The target is a chromosome segregation ATPase-like protein from Aphanothecaceae.

Target sequence: MNWYLVSCRPNKRDLFLKQLDFEIDKNQLGDLFLEKISPSDAMYKDMVLLQISDLSSARIHLKKIEQFQKIEARALSERQVQQFLG

Starting binder sequence: MELLEEFYERGREIVREAAEIEDKEERKRVGRERLDRLEAEIVEEMKREGAPEKYVDAVAILKSVFLRSYVEPSEKVEERLRQDFEALKRFIA

A model of the two together, with the target as the first chain:
């Protein structure tokens, strides 16, 4: 499992997360989407970190979410994740 | 809850009507325009009545479900919408 950087439509991160939570609940995806982190720095206001067990499967579900823009294919290192946590 | 159910029933009618439009780009445009207008009407009423924010969020989620339901017509659209709405009601409970 790895951490990935996800971009949302401008000013729609909160709605993206609610839509994702609904998809996780509806399709029983707790083993696919393990953790979510919203960086507090305004520089990252439209970004979220997702811990994902399988990127290919996660892309299928993320593409259904209106507010989703992209997920970077390269996983974040532990150091990069800590930088977002501040 | 009554306003969320109203959004579901009226939104379902919009989905049915949009799905009958043969031109895909017009179908997408007309469906979104009508759903956006309905959302605005319902959300304004929710705010006037002091409804919890979770119901406004639920309308946005349900609109997203509607928006993807008529892009590629399916014979099981009505059943899927019903199942999704029941799941949404449980999600916000």
């Amino acid at each position: 499992m790895n951490w990935y950087l996800v971009s949302c439509r401008p000013n729609k991160r909160d709605l993206f997360l609610k839509q994702l939570d609904f998809e996780i609940d509806k399709n029983q995806l707790g083993d696919l989407f393990l953790e979510k982190i919203s960086p507090s720095d305004a520089m990252y206001k439209d970004m979220v970190l997702l811990q994902i067990s399988d990127l290919s499967s996660a892309r299928i579900h993320l593409k259904k979410i209106e507010q989703f823009q992209k997920i970077e294919a390269r996983a974040l290192s532990e150091r990069q994740v800590q930088q977002f946590l501040g | 809850m009554e306003l969320l159910e109203e959004f579901y029933e009226r939104g379902r009618e919009i989905v049915r009507e949009a799905a009958e439009i043969e031109d895909k780009e017009e179908r997408k445009r007309v469906g979104r325009e009508r759903l956006d207008r309905l959302e605005a009407e319902i959300v304004e009423e929710m705010k006037r009545e002091g409804a919890p924010e979770k119901y406004v969020d639920a309308v946005a989620i349900l609109k997203s479900v509607f928006l993807r339901s008529y892009v590629e017509p399916s014979e099981k659209v009505e059943e899927r919408l019903r199942q999704d709405f029941e799941a949404l009601k449980r999600f916000i409970a």

All structures and outcomes here are computed predictions, plausible but untested by experiment.

## Round 1

R68E/F91L alters the starting binder, the first baseline. Arg68 forms a salt bridge with target Glu23, lies near Lys26, and rests against Lys64 while hydrogen-bonding to its backbone; Phe91 contacts target Asp21, Phe22 and Asp25. Predicted affinity falls, and both substitutions are discarded. Glu68 probably repels Glu23, and the smaller Leu91 reaches only Phe22.

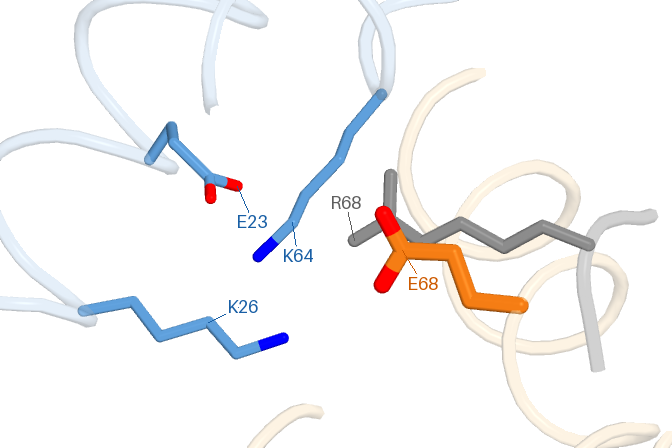
R68E beside Glu23, Lys26 and Lys64, with the old side chain gray, the new one orange and these target residues blue. These views use one predicted model apiece and draw its polar contacts as dashes; the text counts only contacts that most of the models share.

## Round 2

In V65I/D84N, the valine being replaced grazes target Phe22, and the aspartate forms a salt bridge with target Lys26. The pair lowers predicted affinity and is dropped. Ile65 still only brushes Phe22, while Asn84 offers Lys26 a neutral hydrogen bond, probably a poor exchange for charge pairing.

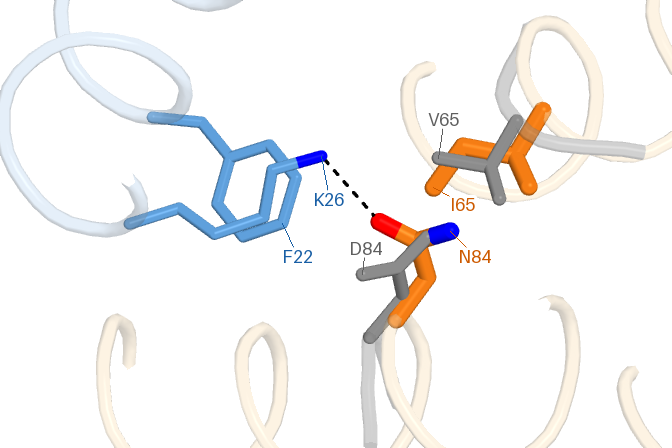
V65I and D84N with target Phe22 and Lys26.

## Round 3

K28M/F91H replaces Lys28, which has no lasting target contact, and Phe91, which lies against target Asp21, Phe22 and Asp25. Predicted affinity rises, and both substitutions enter the baseline. His91 preserves that packing and adds a hydrogen bond to Asp25, while Met28 stays out of the interface. A polar ring plausibly suits this partly acidic patch, although the two changes are not separated.

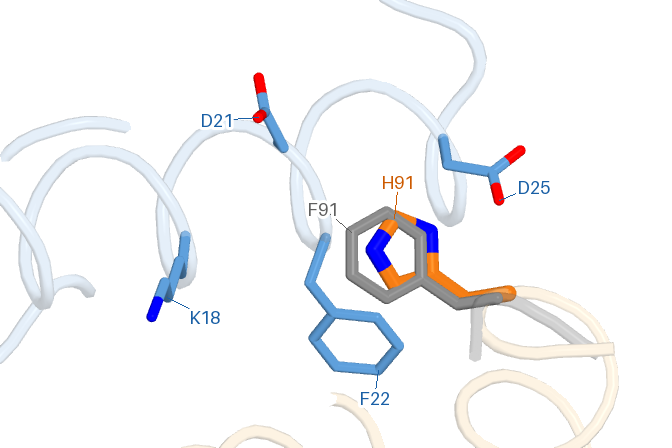
F91H with target Lys18, Asp21, Phe22 and Asp25.

## Round 4

R32I/R68K changes two salt-bridging arginines: Arg32 pairs with target Glu66, and Arg68 with target Glu23. A fall in predicted affinity leaves the baseline unchanged. Ile32 loses touch with the target, and Lys68 retains only packing against target Lys64. The lost bridges seem to outweigh a new hydrogen bond from binder Ser64 to Glu66.

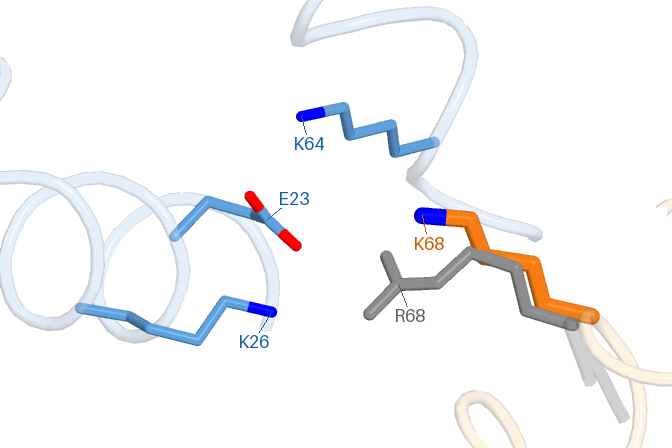
R68K with target Glu23, Lys26 and Lys64.

## Round 5

R32K/D84S substitutes the salt-bridge partners of target Glu66 and Lys26, respectively. Predicted affinity falls, so neither is kept. Lys32 makes no stable contact despite its positive charge, suggesting that arginine's reach or shape matters. The short Ser84 merely skims target Phe22 and Lys26, and either loss could be responsible.

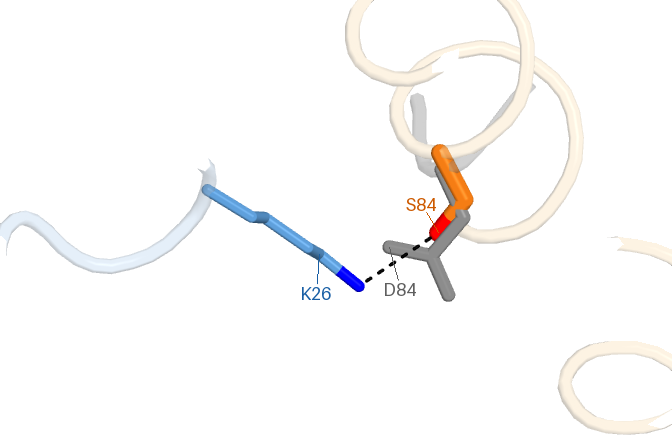
D84S with target Lys26.

## Round 6

K24L/H91F changes Lys24, outside the interface, and restores phenylalanine where His91 hydrogen-bonds to target Asp25. Predicted affinity falls sharply, and the baseline stands. Phe91 keeps the packing but cannot make that bond, and Leu24 finds no target partner. Together with round 3, this points to histidine's polar contact, though Leu24 may contribute to the loss.

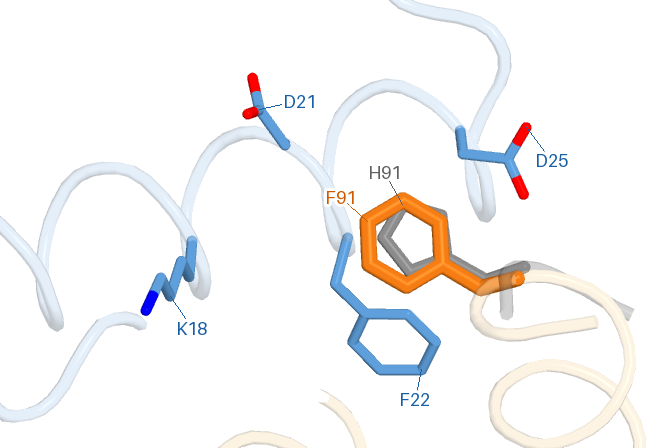
H91F with target Lys18, Asp21, Phe22 and Asp25.

## Round 7

D57Q/I61T acts on the binder's third helix, where Asp57 forms a salt bridge with target Lys18 and Ile61 sits against target Phe22. The fall in predicted affinity is large, and the pair is rejected. The binder can no longer be placed reliably, so its new contacts are unknown. Removing a charge and a hydrophobic contact together may unseat this helix.

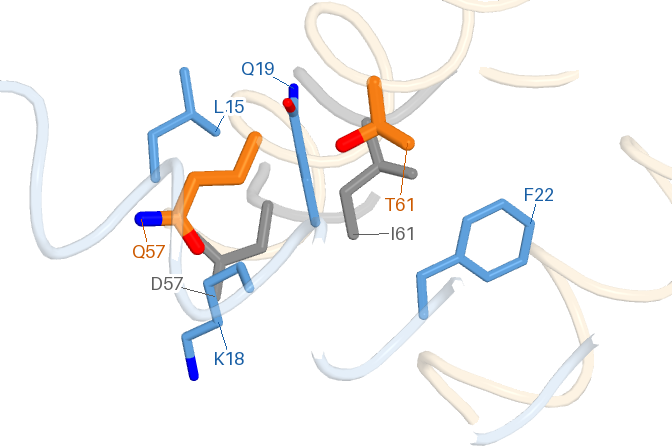
D57Q and I61T with target Leu15, Lys18, Gln19 and Phe22.

## Round 8

R32E/L88Y replaces the arginine paired with target Glu66 and the leucine resting against target Phe22. Predicted affinity falls steeply, and neither substitution survives. No dependable binding arrangement emerges. Glu32 might repel Glu66, and the bulkier Tyr88 might crowd Phe22.

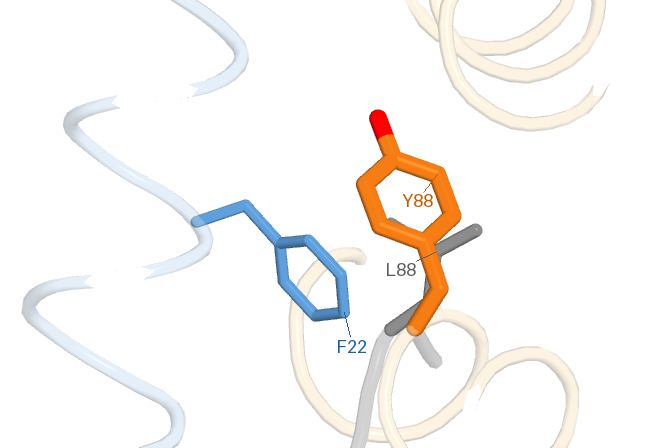
L88Y with target Phe22.

## Round 9

L67N exchanges a leucine that only brushes target Glu66. With this single substitution predicted affinity rises, and Asn67 joins the baseline. It lies against Glu66 and hydrogen-bonds to it, and binder Ser64 gains a bond to the same residue. An amide probably suits the carboxylate better than a hydrocarbon does, even though binder Arg32 now approaches the like-charged target Arg9.

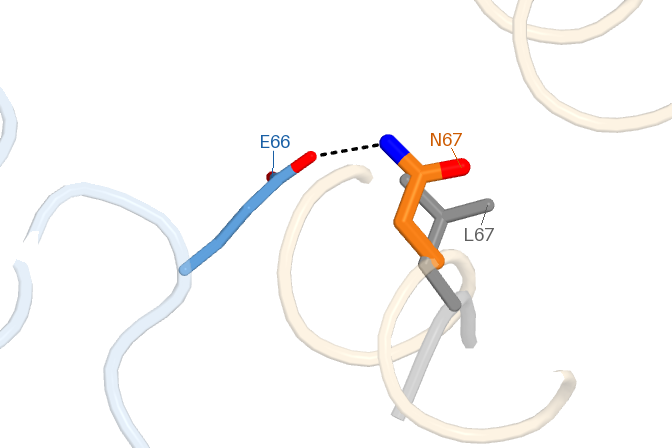
L67N with target Glu66.

## Round 10

H91R replaces the ring that contacts target Asp21 and Phe22 and both touches and hydrogen-bonds to Asp25. The result is a large fall in predicted affinity, so histidine stays. Arg91 forms a salt bridge with Asp25 but no longer packs against it. The site appears to favor a compact polar ring over a long cation, though the contacts hardly explain so large a loss.

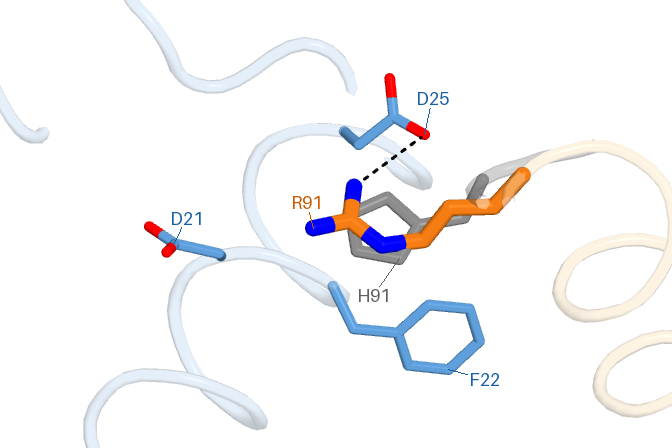
H91R with target Asp21, Phe22 and Asp25.

## Round 11

V65M lengthens a side chain in marginal contact with target Phe22. Predicted affinity falls, and valine is retained. Met65 does settle against Phe22, but binder Asn67 loses its packing with target Glu66, and binder Arg32 leaves target Arg9. The added bulk may shift the binder at the expense of the Glu66 site.

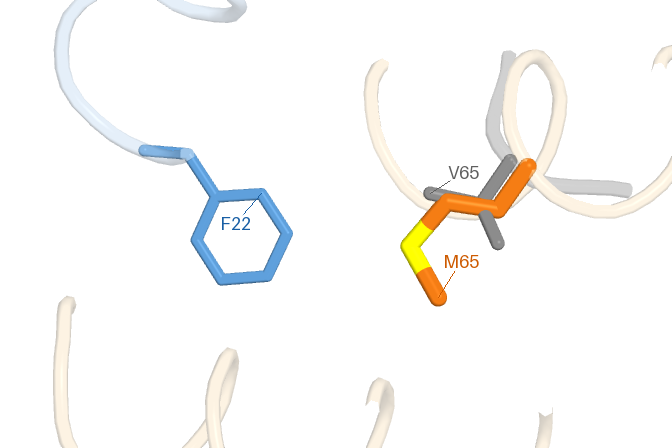
V65M with target Phe22.

## Round 12

R32Q/D57K changes the residues that form salt bridges with target Glu66 and Lys18. Predicted affinity falls far below the baseline, which is kept. Gln32 scarcely reaches Glu66, and binder Asn67 loses its packing there. Lys57 still touches Lys18 but now shares its charge, so lost electrostatic attraction is a likely cause at both sites.

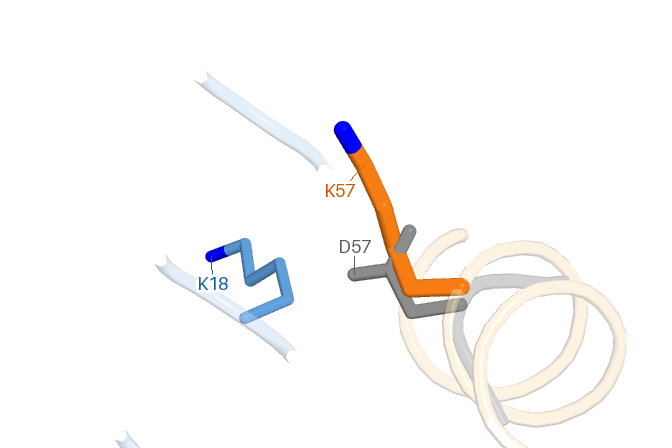
D57K with target Lys18.

## Round 13

A19L/R68K replaces Ala19, which has no stable target contact, and Arg68, which in this baseline only leans against target Lys64. Predicted affinity rises, and both are carried forward. Lys68 hydrogen-bonds to the backbone of target Lys63 and contacts Lys64 and Glu66. Unlike in round 4, binder Arg32 and Asn67 are present and there is no bridge to target Glu23 to lose, which may explain the difference. Leu19 stays off the target but could help indirectly.

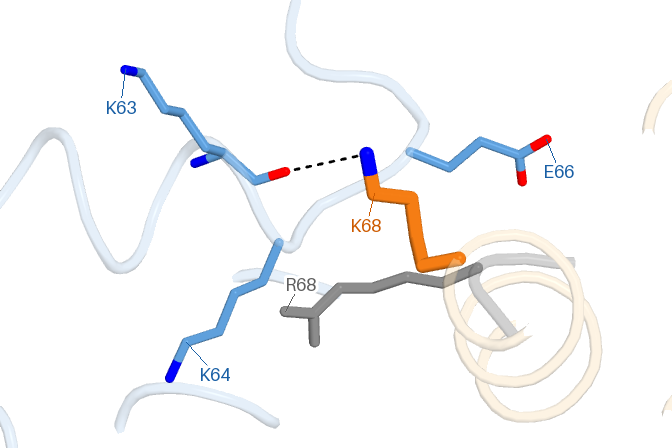
R68K with target Lys63, Lys64 and Glu66.

## Round 14

V43D/V77D exchanges valines in the binder's second and fourth helices, neither engaged with the target. The variant is set aside because predicted affinity falls. Neither aspartate engages the target, so contacts offer no explanation; the new charges may destabilize the binder's fold.

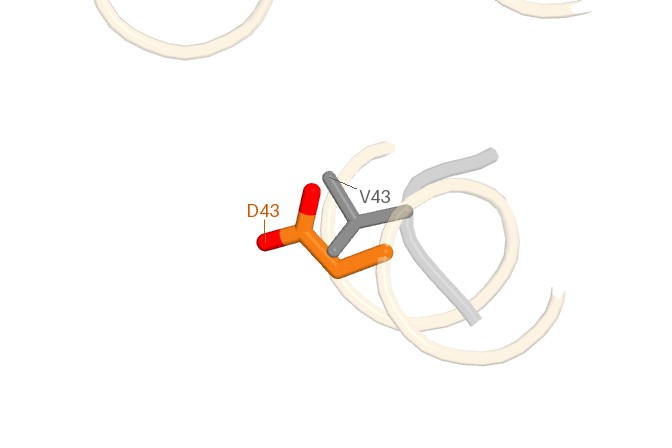
V43D, with no target residue near enough to be drawn.

## Round 15

N67K/A87Y replaces the asparagine bonded to target Glu66 and the alanine lying against target Phe22 and Lys26. Predicted affinity falls greatly, and the baseline holds. The binder's position becomes too uncertain to assign contacts. Tyrosine may not fit alanine's space, and lysine may not reproduce asparagine's bonding geometry.

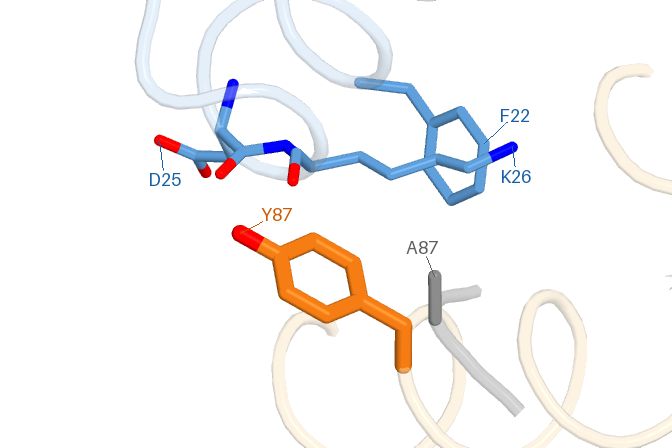
A87Y with target Phe22, Asp25 and Lys26.

## Round 16

S74G alters a binder loop serine with no persistent target contact. Predicted affinity is essentially unchanged, and serine remains. Gly74 likewise has no target partner, suggesting that this side chain matters little to the interface.

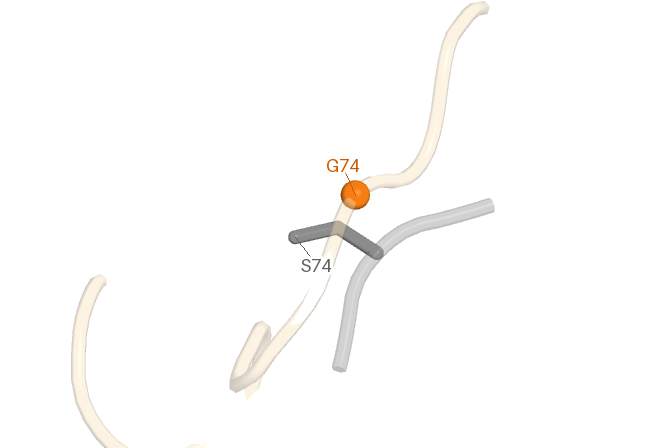
S74G, with no target residue close enough to appear.

## Round 17

D84Y replaces the aspartate paired with target Lys26. Predicted affinity falls, and the substitution is not adopted. Tyr84 lies against target Phe22 and Lys26 and hydrogen-bonds to Glu23, but these contacts apparently cannot make up for the salt bridge. That reading also fits the asparagine and serine variants.

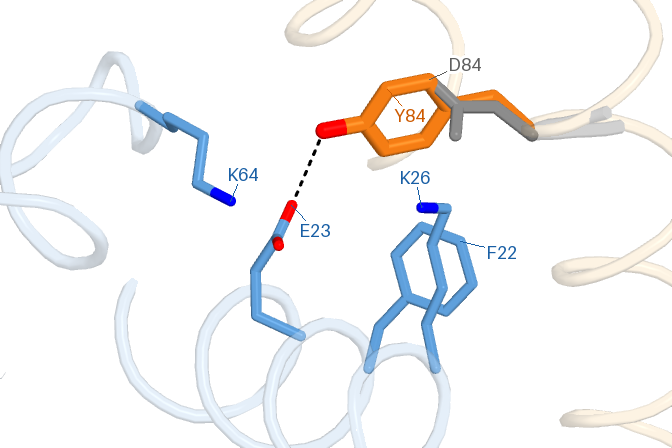
D84Y with target Phe22, Glu23, Lys26 and Lys64.

## The resulting design

The best design carries A19L/K28M/L67N/R68K/F91H. Its predicted affinity is far above that of the starting binder, and its interface is modelled with confidence.

Final binder sequence: MELLEEFYERGREIVREALEIEDKEERMRVGRERLDRLEAEIVEEMKREGAPEKYVDAVAILKSVFNKSYVEPSEKVEERLRQDFEALKRHIA

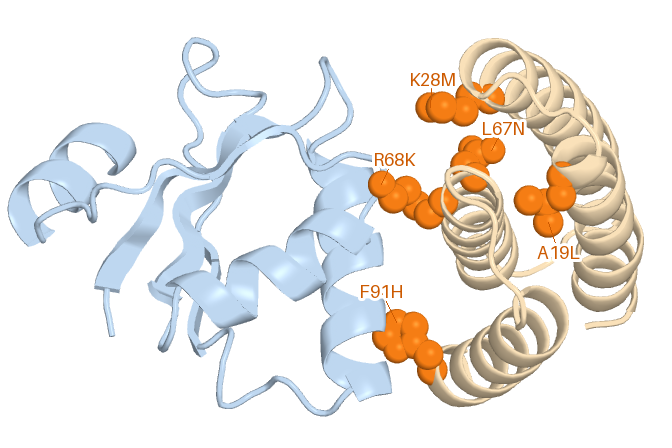
The final complex, with the target pale blue, the binder pale orange and side chains that differ from the start as orange spheres.

## What the target favors

The predictions favor modestly sized hydrophobic side chains around target Phe22, supplied by binder Ile61, Ala87 and Leu88. Around them, binder Arg32, Asp57 and Asp84 form salt bridges with target Glu66, Lys18 and Lys26, respectively. Every variant that replaces one of these charged residues has lower predicted affinity, although only position 84 is tested alone.

Well-fitted polar groups complete the modelled interface. Binder His91 combines ring packing with a hydrogen bond to target Asp25. Binder Asn67 and Ser64 hydrogen-bond to target Glu66, and the serine also reaches target Gln19. In this setting, lysine at binder position 68 appears well suited to the backbone of target Lys63.

The predictions argue against neutralizing or reversing the bridging charges, enlarging binder Val65, or replacing His91 with arginine or phenylalanine. On the less direct evidence of paired substitutions, they also disfavor tyrosine at binder positions 87 and 88, threonine at 61, lysine at 67, and aspartate at 43 and 77.